# Shaping a nanobody for a site rich in exposed backbone

Loops containing proline and glycine pose an awkward chemical problem. They offer few side chains to grip, and their exposed backbone gives up hydrogen bonds to water when a binder covers it. This site, on a bacterial lipocalin-like domain-containing protein, combined such loops with a short, acidic helix. All structures and binding outcomes described here were computed rather than measured.

Target sequence: MNQASIQGSWTHSFEEDQGDVQVYRPTHSFAFPPARGRDTLEFGEGGELIKQVPGPDDRPRSLRGNWTALGMNRFRLEGTMDAPGQVIEVVEQTTSVLKIRKI

Starting nanobody: QVQLQESGGGLVQPGGSLRLSCAASGFTFSDYAMYWVRQAPEKGLEWVSVILGFTGSTYYKDSVKGRFTVSRDNAKNTLYLQMNSLKPEDAAQYYCAARVFRGGEWFYYRGQGTQVTVSS

Here is the predicted structure of the unmutated complex.
Amino acid sequence: MNQASIQGSWTHSFEEDQGDVQVYRPTHSFAFPPARGRDTLEFGEGGELIKQVPGPDDRPRSLRGNWTALGMNRFRLEGTMDAPGQVIEVVEQTTSVLKIRKI
Amino acid sequence: QVQLQESGGGLVQPGGSLRLSCAASGFTFSDYAMYWVRQAPEKGLEWVSVILGFTGSTYYKDSVKGRFTVSRDNAKNTLYLQMNSLKPEDAAQYYCAARVFRGGEWFYYRGQGTQVTVSS
Repeated sequence: MNQASIQGSWTHSFEEDQGDVQVYRPTHSFAFPPARGRDTLEFGEGGELIKQVPGPDDRPRSLRGNWTALGMNRFRLEGTMDAPGQVIEVVEQTTSVLKIRKI
Repeated sequence: QVQLQESGGGLVQPGGSLRLSCAASGFTFSDYAMYWVRQAPEKGLEWVSVILGFTGSTYYKDSVKGRFTVSRDNAKNTLYLQMNSLKPEDAAQYYCAARVFRGGEWFYYRGQGTQVTVSS
């Protein structure tokens, strides 16, 4: 398993979500249909995490935090507005898709 | 309660046509974007078309442009998809979906779907 494989900018493709699996696509290369309320997750080198969410005026707001690999395709995400210490499991990851499950 | 009920699926030959409908309730239909998404066997969900509530602007996945037409009747709270020149690749379960703002958050609702089968 390569920890660097989740690095990059991923935007929620909620149209593809199924069950408890959320689907993200590369922010800059995927042709997203128009929608309001899309979140973006940026997994940086060195464990930085930036979550961009739509603000009240539709401008993105950045929430800064950290991500930590836990092994077994699991990661801890910290520093969002949600509850502390969200853990995710990576269900599938390629250059064109990141599928995750919140646990 | 948001409810979305699709209908109009069926079996057609390649080149044939179908018109899908989606009856919506539980939200102010005219305010929000409506979606058609589909899922072929052993594949993930894929968006097909979007029609915006405010402007009525329409958008299509490239593979269906020129063959599919999305429309809405706000007086009847009904979303439509006219599918022409159907190909075997279009066979899928088709879902109606809505992007709705409630309680300060955006939600995404998807119906139970209707089956479209294309076979000679």

Numbering ran sequentially along each chain, without an antibody scheme. Initially, nanobody framework residues Q39, L45, W47 and R110 met target E15 through Q18, while binder Y35, V50 and Y59 gathered around target P33 and P34. From CDR3, the third binding loop, R99, W106 and Y108 covered target F14, E15, R36 and G37. Each round applied swaps to the current lead, the best design so far, and was judged against it.

## Round 1: V50T

V50T, in CDR2, was computed to be favorable and was carried forward. Valine had rested against target P33, whereas the similarly sized threonine offered a hydroxyl and hydrogen-bonded to the backbone of target P34.

Binder Y35 gave up its own bond to that backbone and moved from target E15 to A35, while binder W47 gained contact with target P34. Binder R99 traded a backbone bond to target R36 for a salt bridge with target D39. The benefit may have come from this wider rearrangement.

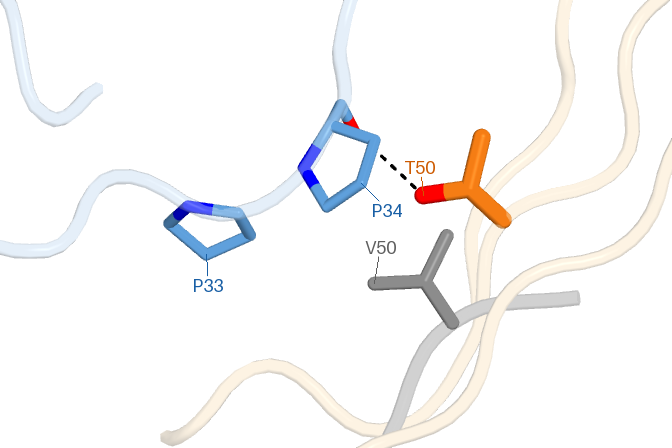
V50T is shown beside target P33 and P34, with the old side chain gray, the new one orange and target residues blue. The close-ups each come from a single predicted structure, whose polar contacts are dashed; the text counts only contacts that most of the models share.

## Round 2: Y35H

The CDR1 swap Y35H was computed to be favorable too, and joined the current lead. Tyrosine had touched target F14 and A35; the smaller histidine kept only A35, and binder W47 lost target P34. These losses did not explain the gain, though less bulk may have suited the position.

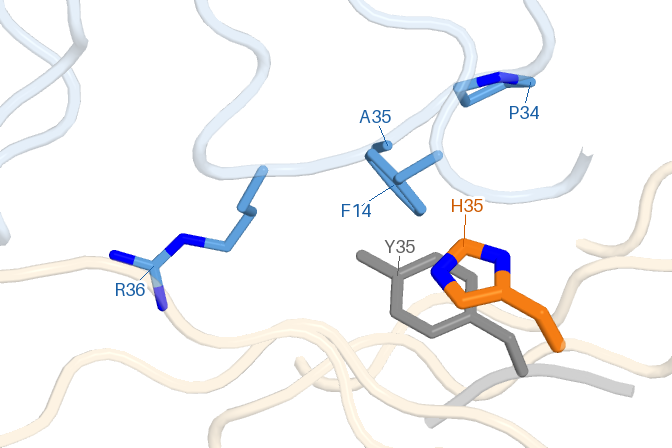
Y35H is shown with target F14, P34, A35 and R36.

## Round 3: T50V + G53E + R99N

Together, T50V + G53E + R99N were computed to be strongly unfavorable. The variant could not be placed reliably, so its contacts were unknown. In the current lead, T50 only grazed target P34, and G53 in CDR2 had no consistent partner. R99 had more to lose: it lay against target F14, bonded to the G37 backbone and paired with D39. Still, no single swap could be blamed.

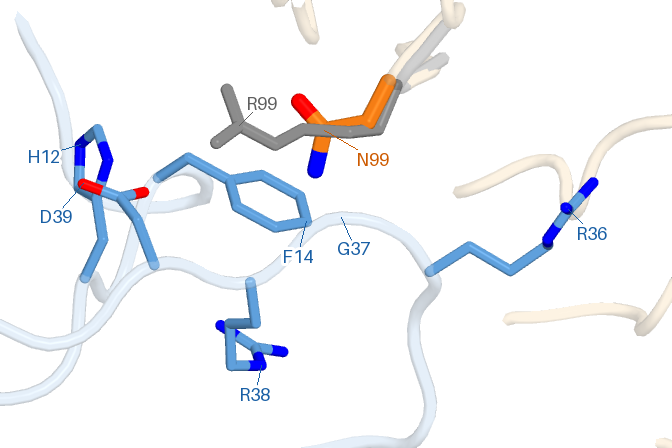
R99N is overlaid on the earlier pose near target F14, G37 and D39.

## Round 4: Y32Q + R99Q + W106M

Y32Q + R99Q + W106M was computed to be highly unfavorable. Q32 in CDR1 turned a faint contact with target R36 into a hydrogen bond. Q99 kept target F14 and bonded to the R36 and G37 backbone, but lacked the salt bridge. W106 had covered target R36 and G37 and bonded to the P54 backbone; methionine touched R36 and P54 without that bond.

The nanobody also shifted, and its Q39 lost a hydrogen bond to target Q18. The new bonds apparently did not repay these losses.

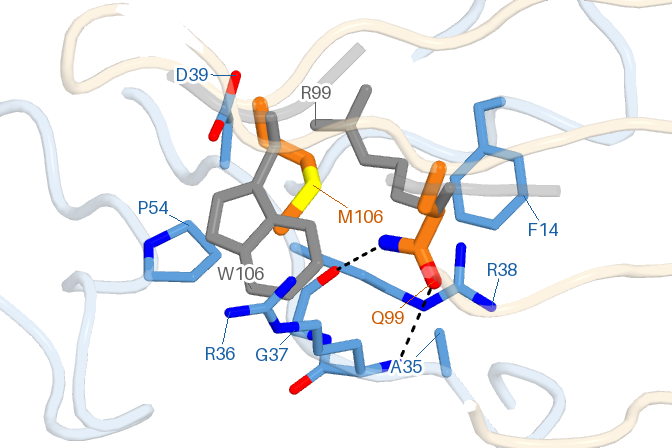
R99Q + W106M appear with target F14, R36, G37, D39 and P54.

## Round 5: H35Q + R99Y + Y108R

The computed effect of H35Q + R99Y + Y108R was sharply unfavorable. No dependable binding geometry emerged. H35 had touched target A35, and both R99 and Y108 had leaned on target F14, so the swaps may have disrupted the packing around that hydrophobic ring.

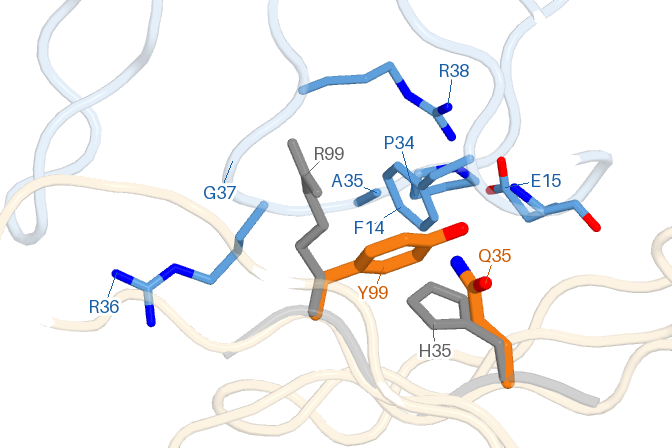
H35Q + R99Y are overlaid on the earlier pose near target F14, A35 and G37.

## Round 6: W106L

On its own, W106L was computed to be very unfavorable, leaving the nanobody's placement uncertain. Tryptophan's broad ring and its NH donor plausibly suited lying across target R36 and G37 while bonding to the P54 backbone. Leucine's side chain was hydrophobic but offered neither feature.

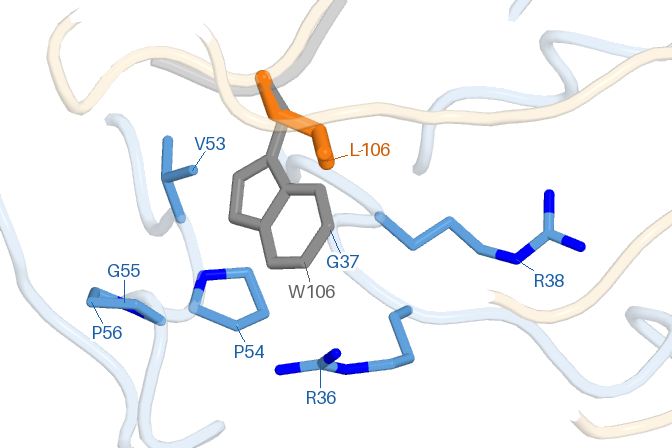
W106L is overlaid on the earlier pose near target R36, G37 and P54.

## Round 7: R99N

R99N alone was computed to be strongly unfavorable and gave no trustworthy model of the complex. Short, neutral asparagine could not reproduce arginine's salt bridge to target D39, which may have mattered with H35 and T50 present in the binder.

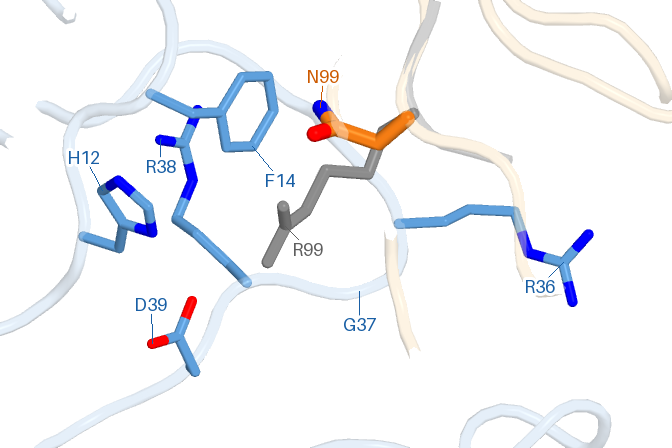
R99N is overlaid on the earlier pose beside target F14, R36, G37 and D39.

## Round 8: R99K + E105I + W106Y

A large unfavorable change was computed for R99K + E105I + W106Y, with no reliable docking. Lysine preserved the charge that had paired with target D39, tyrosine kept an aromatic ring, and isoleucine removed a CDR3 negative charge near target D82. Conserving chemical class was not enough here, perhaps because reach and hydrogen-bond geometry changed.

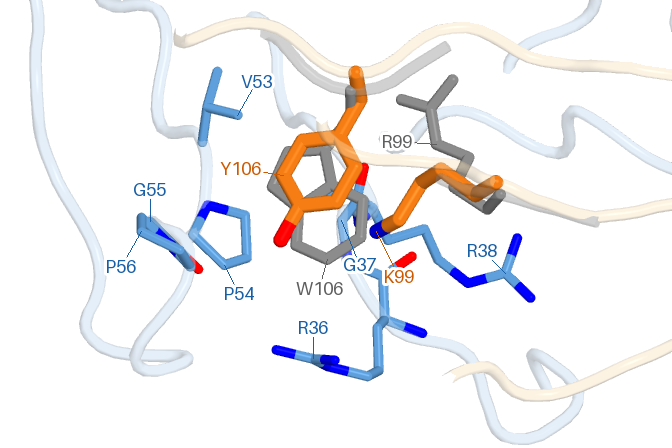
R99K + W106Y are overlaid on the earlier pose near target R36, G37 and P54.

## Round 9: H35I + E105K + W106H

H35I + E105K + W106H was computed to be heavily unfavorable. I35 brushed target F14 and E15 in place of A35. K105 removed the like-charge pairing with target D82 but found no steady partner. H106 touched target R36 and bonded to its backbone, giving up G37 and P54. Binder R99 also lost its salt bridge, so a weaker CDR3 grip was a plausible cause.

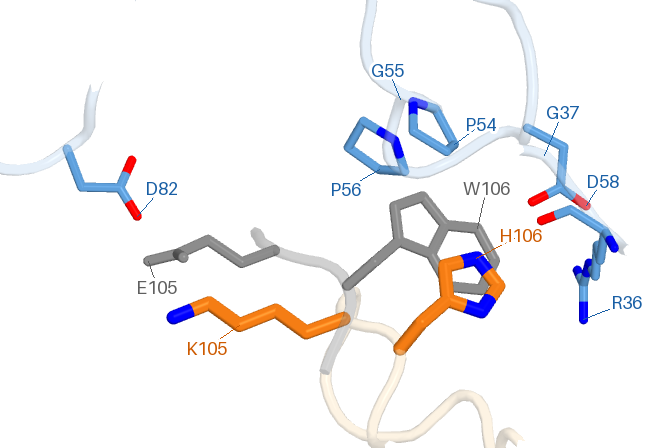
E105K + W106H appear with target R36, G37, P54 and D82.

## Round 10: D31I + R99F + W106S

The combination D31I + R99F + W106S was computed to be deeply unfavorable, and its orientation remained unresolved. D31 in CDR1 had only skimmed target R36. The likelier costs were phenylalanine's inability to make arginine's polar contacts and serine's inability to cover the target loop as tryptophan had.

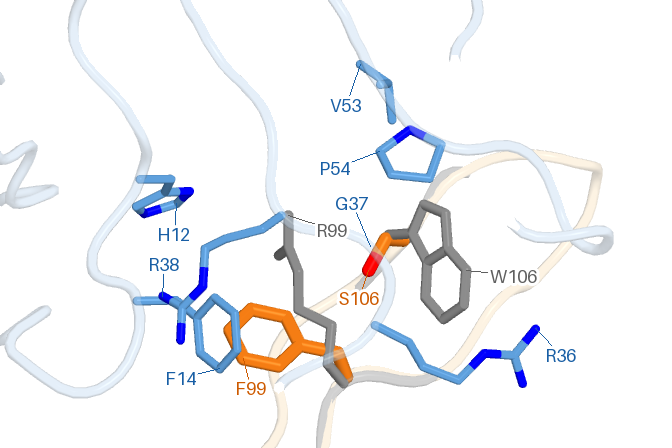
R99F + W106S are overlaid on the earlier pose near target F14, R36, G37 and P54.

## Round 11: H35V + T50W + F101V

For H35V + T50W + F101V, the computed result was very unfavorable. New contacts could not be assigned with confidence. Tryptophan may have crowded target P34, which threonine had just reached, while shrinking F101 in CDR3 may have sacrificed its packing against target P56.

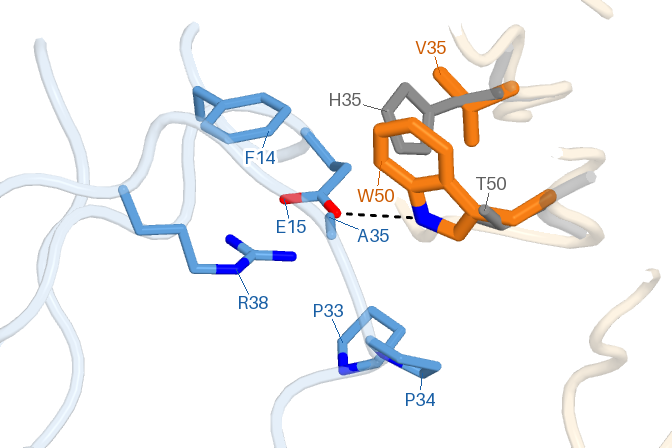
H35V + T50W appear with target F14, E15, P33 and P34.

## Round 12: W106Y

W106Y by itself was computed to be strongly unfavorable, with no convincing bound arrangement. As with leucine, the result suggested that spanning target R36, G37 and P54 depended on tryptophan's particular shape and donor position.

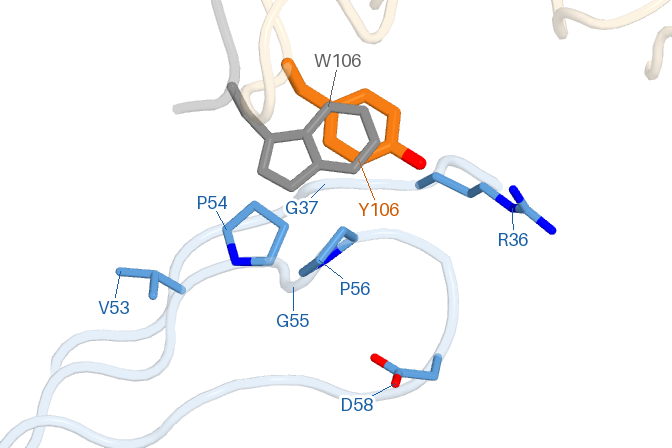
W106Y is shown with target R36, G37 and P54.

## Round 13: H35Y + W106Y + Y108F

H35Y + W106Y + Y108F was computed to be unfavorable by a wide margin, and its contacts were uncertain. It undid round 2 and included the already costly W106Y, so it revealed little about removing the hydroxyl from Y108, a partner of target F14.

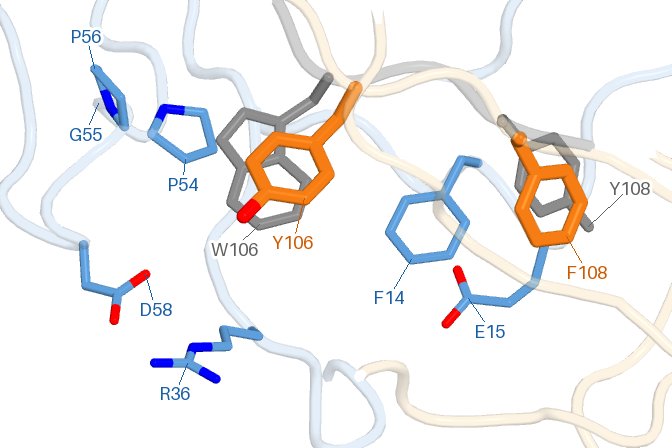
W106Y + Y108F appear with target F14, E15, R36 and P54.

## Round 14: H35V + T50V + R99N

H35V + T50V + R99N was computed to be strongly favorable and became the current lead. V35 left target A35 and lightly touched E15, while V50 grazed target P33 as well as P34. N99 lost the salt bridge but kept target F14 and bonded to the backbone of both R36 and G37, a role suited to its amide.

R99N had been costly alone and alongside T50V + G53E. A small valine at binder position 35 may have let the shorter asparagine settle against the loop. H35V was never tested alone, however, so the credit belonged to the combination.

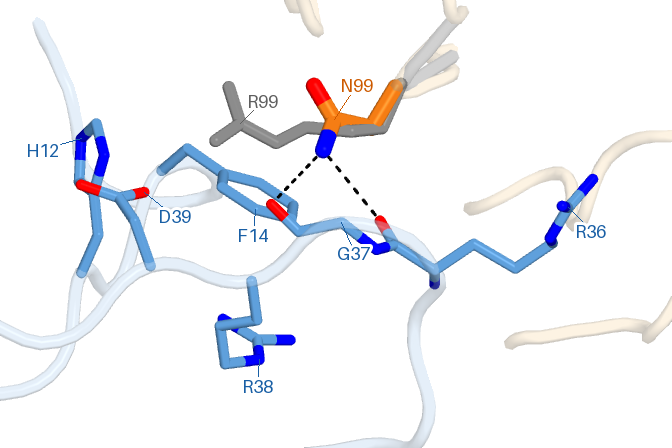
R99N is shown with target F14, R36, G37 and D39.

## Round 15: Y108V

Against the new lead, Y108V was computed to be highly unfavorable. Tyrosine had spanned target F14 and E15, whereas valine reached only F14. Firmer contact between binder V50 and target P33 apparently could not offset the reduced coverage of the helix.

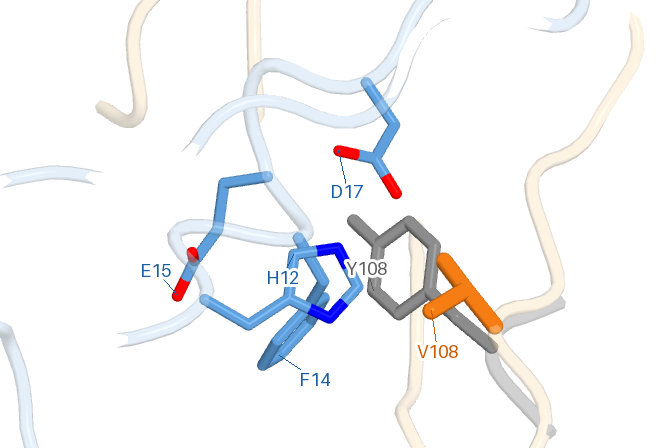
Y108V is shown with target H12, F14, E15 and D17.

## Round 16: N99D

The computed outcome of N99D was severely unfavorable, with no reliable placement. Aspartate matched asparagine's size but replaced a hydrogen-bond donor with negative charge, probably a poor match for the backbone carbonyls of target R36 and G37.

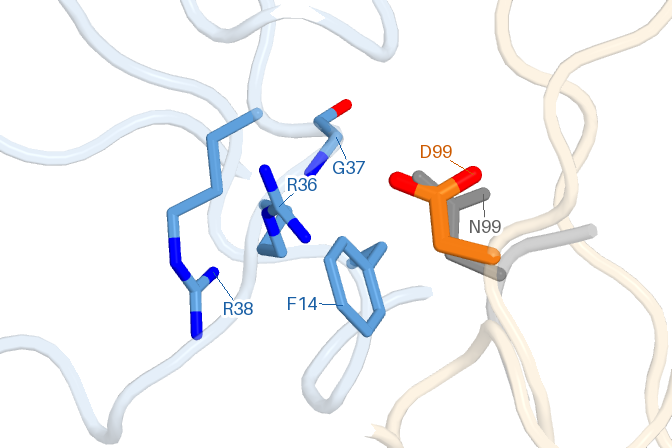
N99D is shown with target F14, R36, G37 and R38.

## Round 17: N99R + E105T + W106S

N99R + E105T + W106S was computed to be strongly unfavorable and yielded no credible complex. Arginine had been accommodated in earlier leads, and threonine removed the charge near target D82. Losing tryptophan's loop contacts was therefore the likeliest cause, although this round did not isolate it.

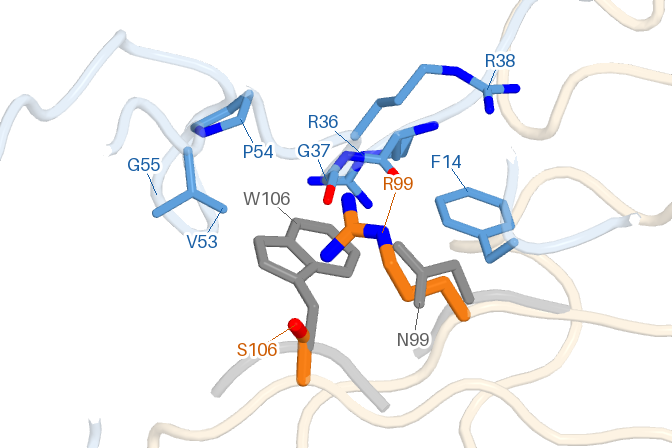
N99R + W106S are overlaid on the earlier pose near target F14, R36, G37 and P54.

## What this target wanted from a binder

The best design came from round 14 and was predicted to bind far better than the start. With position 50 back to valine, it differed only by Y35V + R99N.

Final nanobody: QVQLQESGGGLVQPGGSLRLSCAASGFTFSDYAMVWVRQAPEKGLEWVSVILGFTGSTYYKDSVKGRFTVSRDNAKNTLYLQMNSLKPEDAAQYYCAANVFRGGEWFYYRGQGTQVTVSS

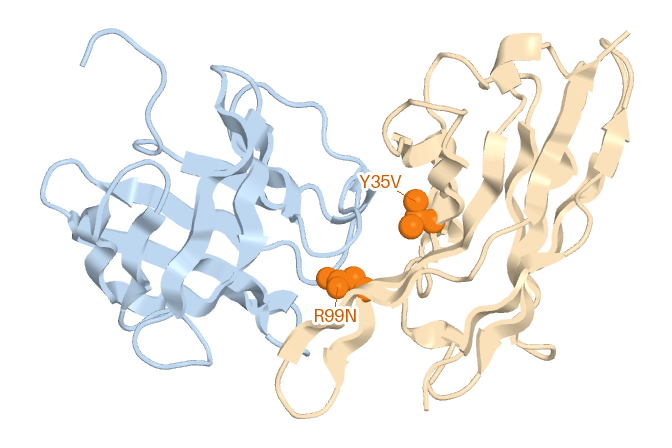
The final complex is shown with the target pale blue, the binder pale orange and side chains differing from the start as orange spheres.

The predictions favored a CDR3 that combined packing with backbone recognition: tryptophan at 106 across target R36, G37 and P54, tyrosine at 108 over target F14 and E15, and a hydrogen-bond donor at 99. Asparagine served best there, but only together with valines at 35 and 50.

Around this core, framework V37, Q39, L45, W47 and R110 held target E15 through Q18. Binder W47, Y59 and F101 laid aromatic rings against target P33, P34 and P56, respectively, and the backbone of binder D31 bonded to target R36. Binder E105 remained near target D82, but removing that possible repulsion was never tested alone.

The predictions argued against replacing W106, shrinking Y108 to valine or placing an acid at 99. They also cautioned against dismissing a swap after testing it with only one set of neighbors.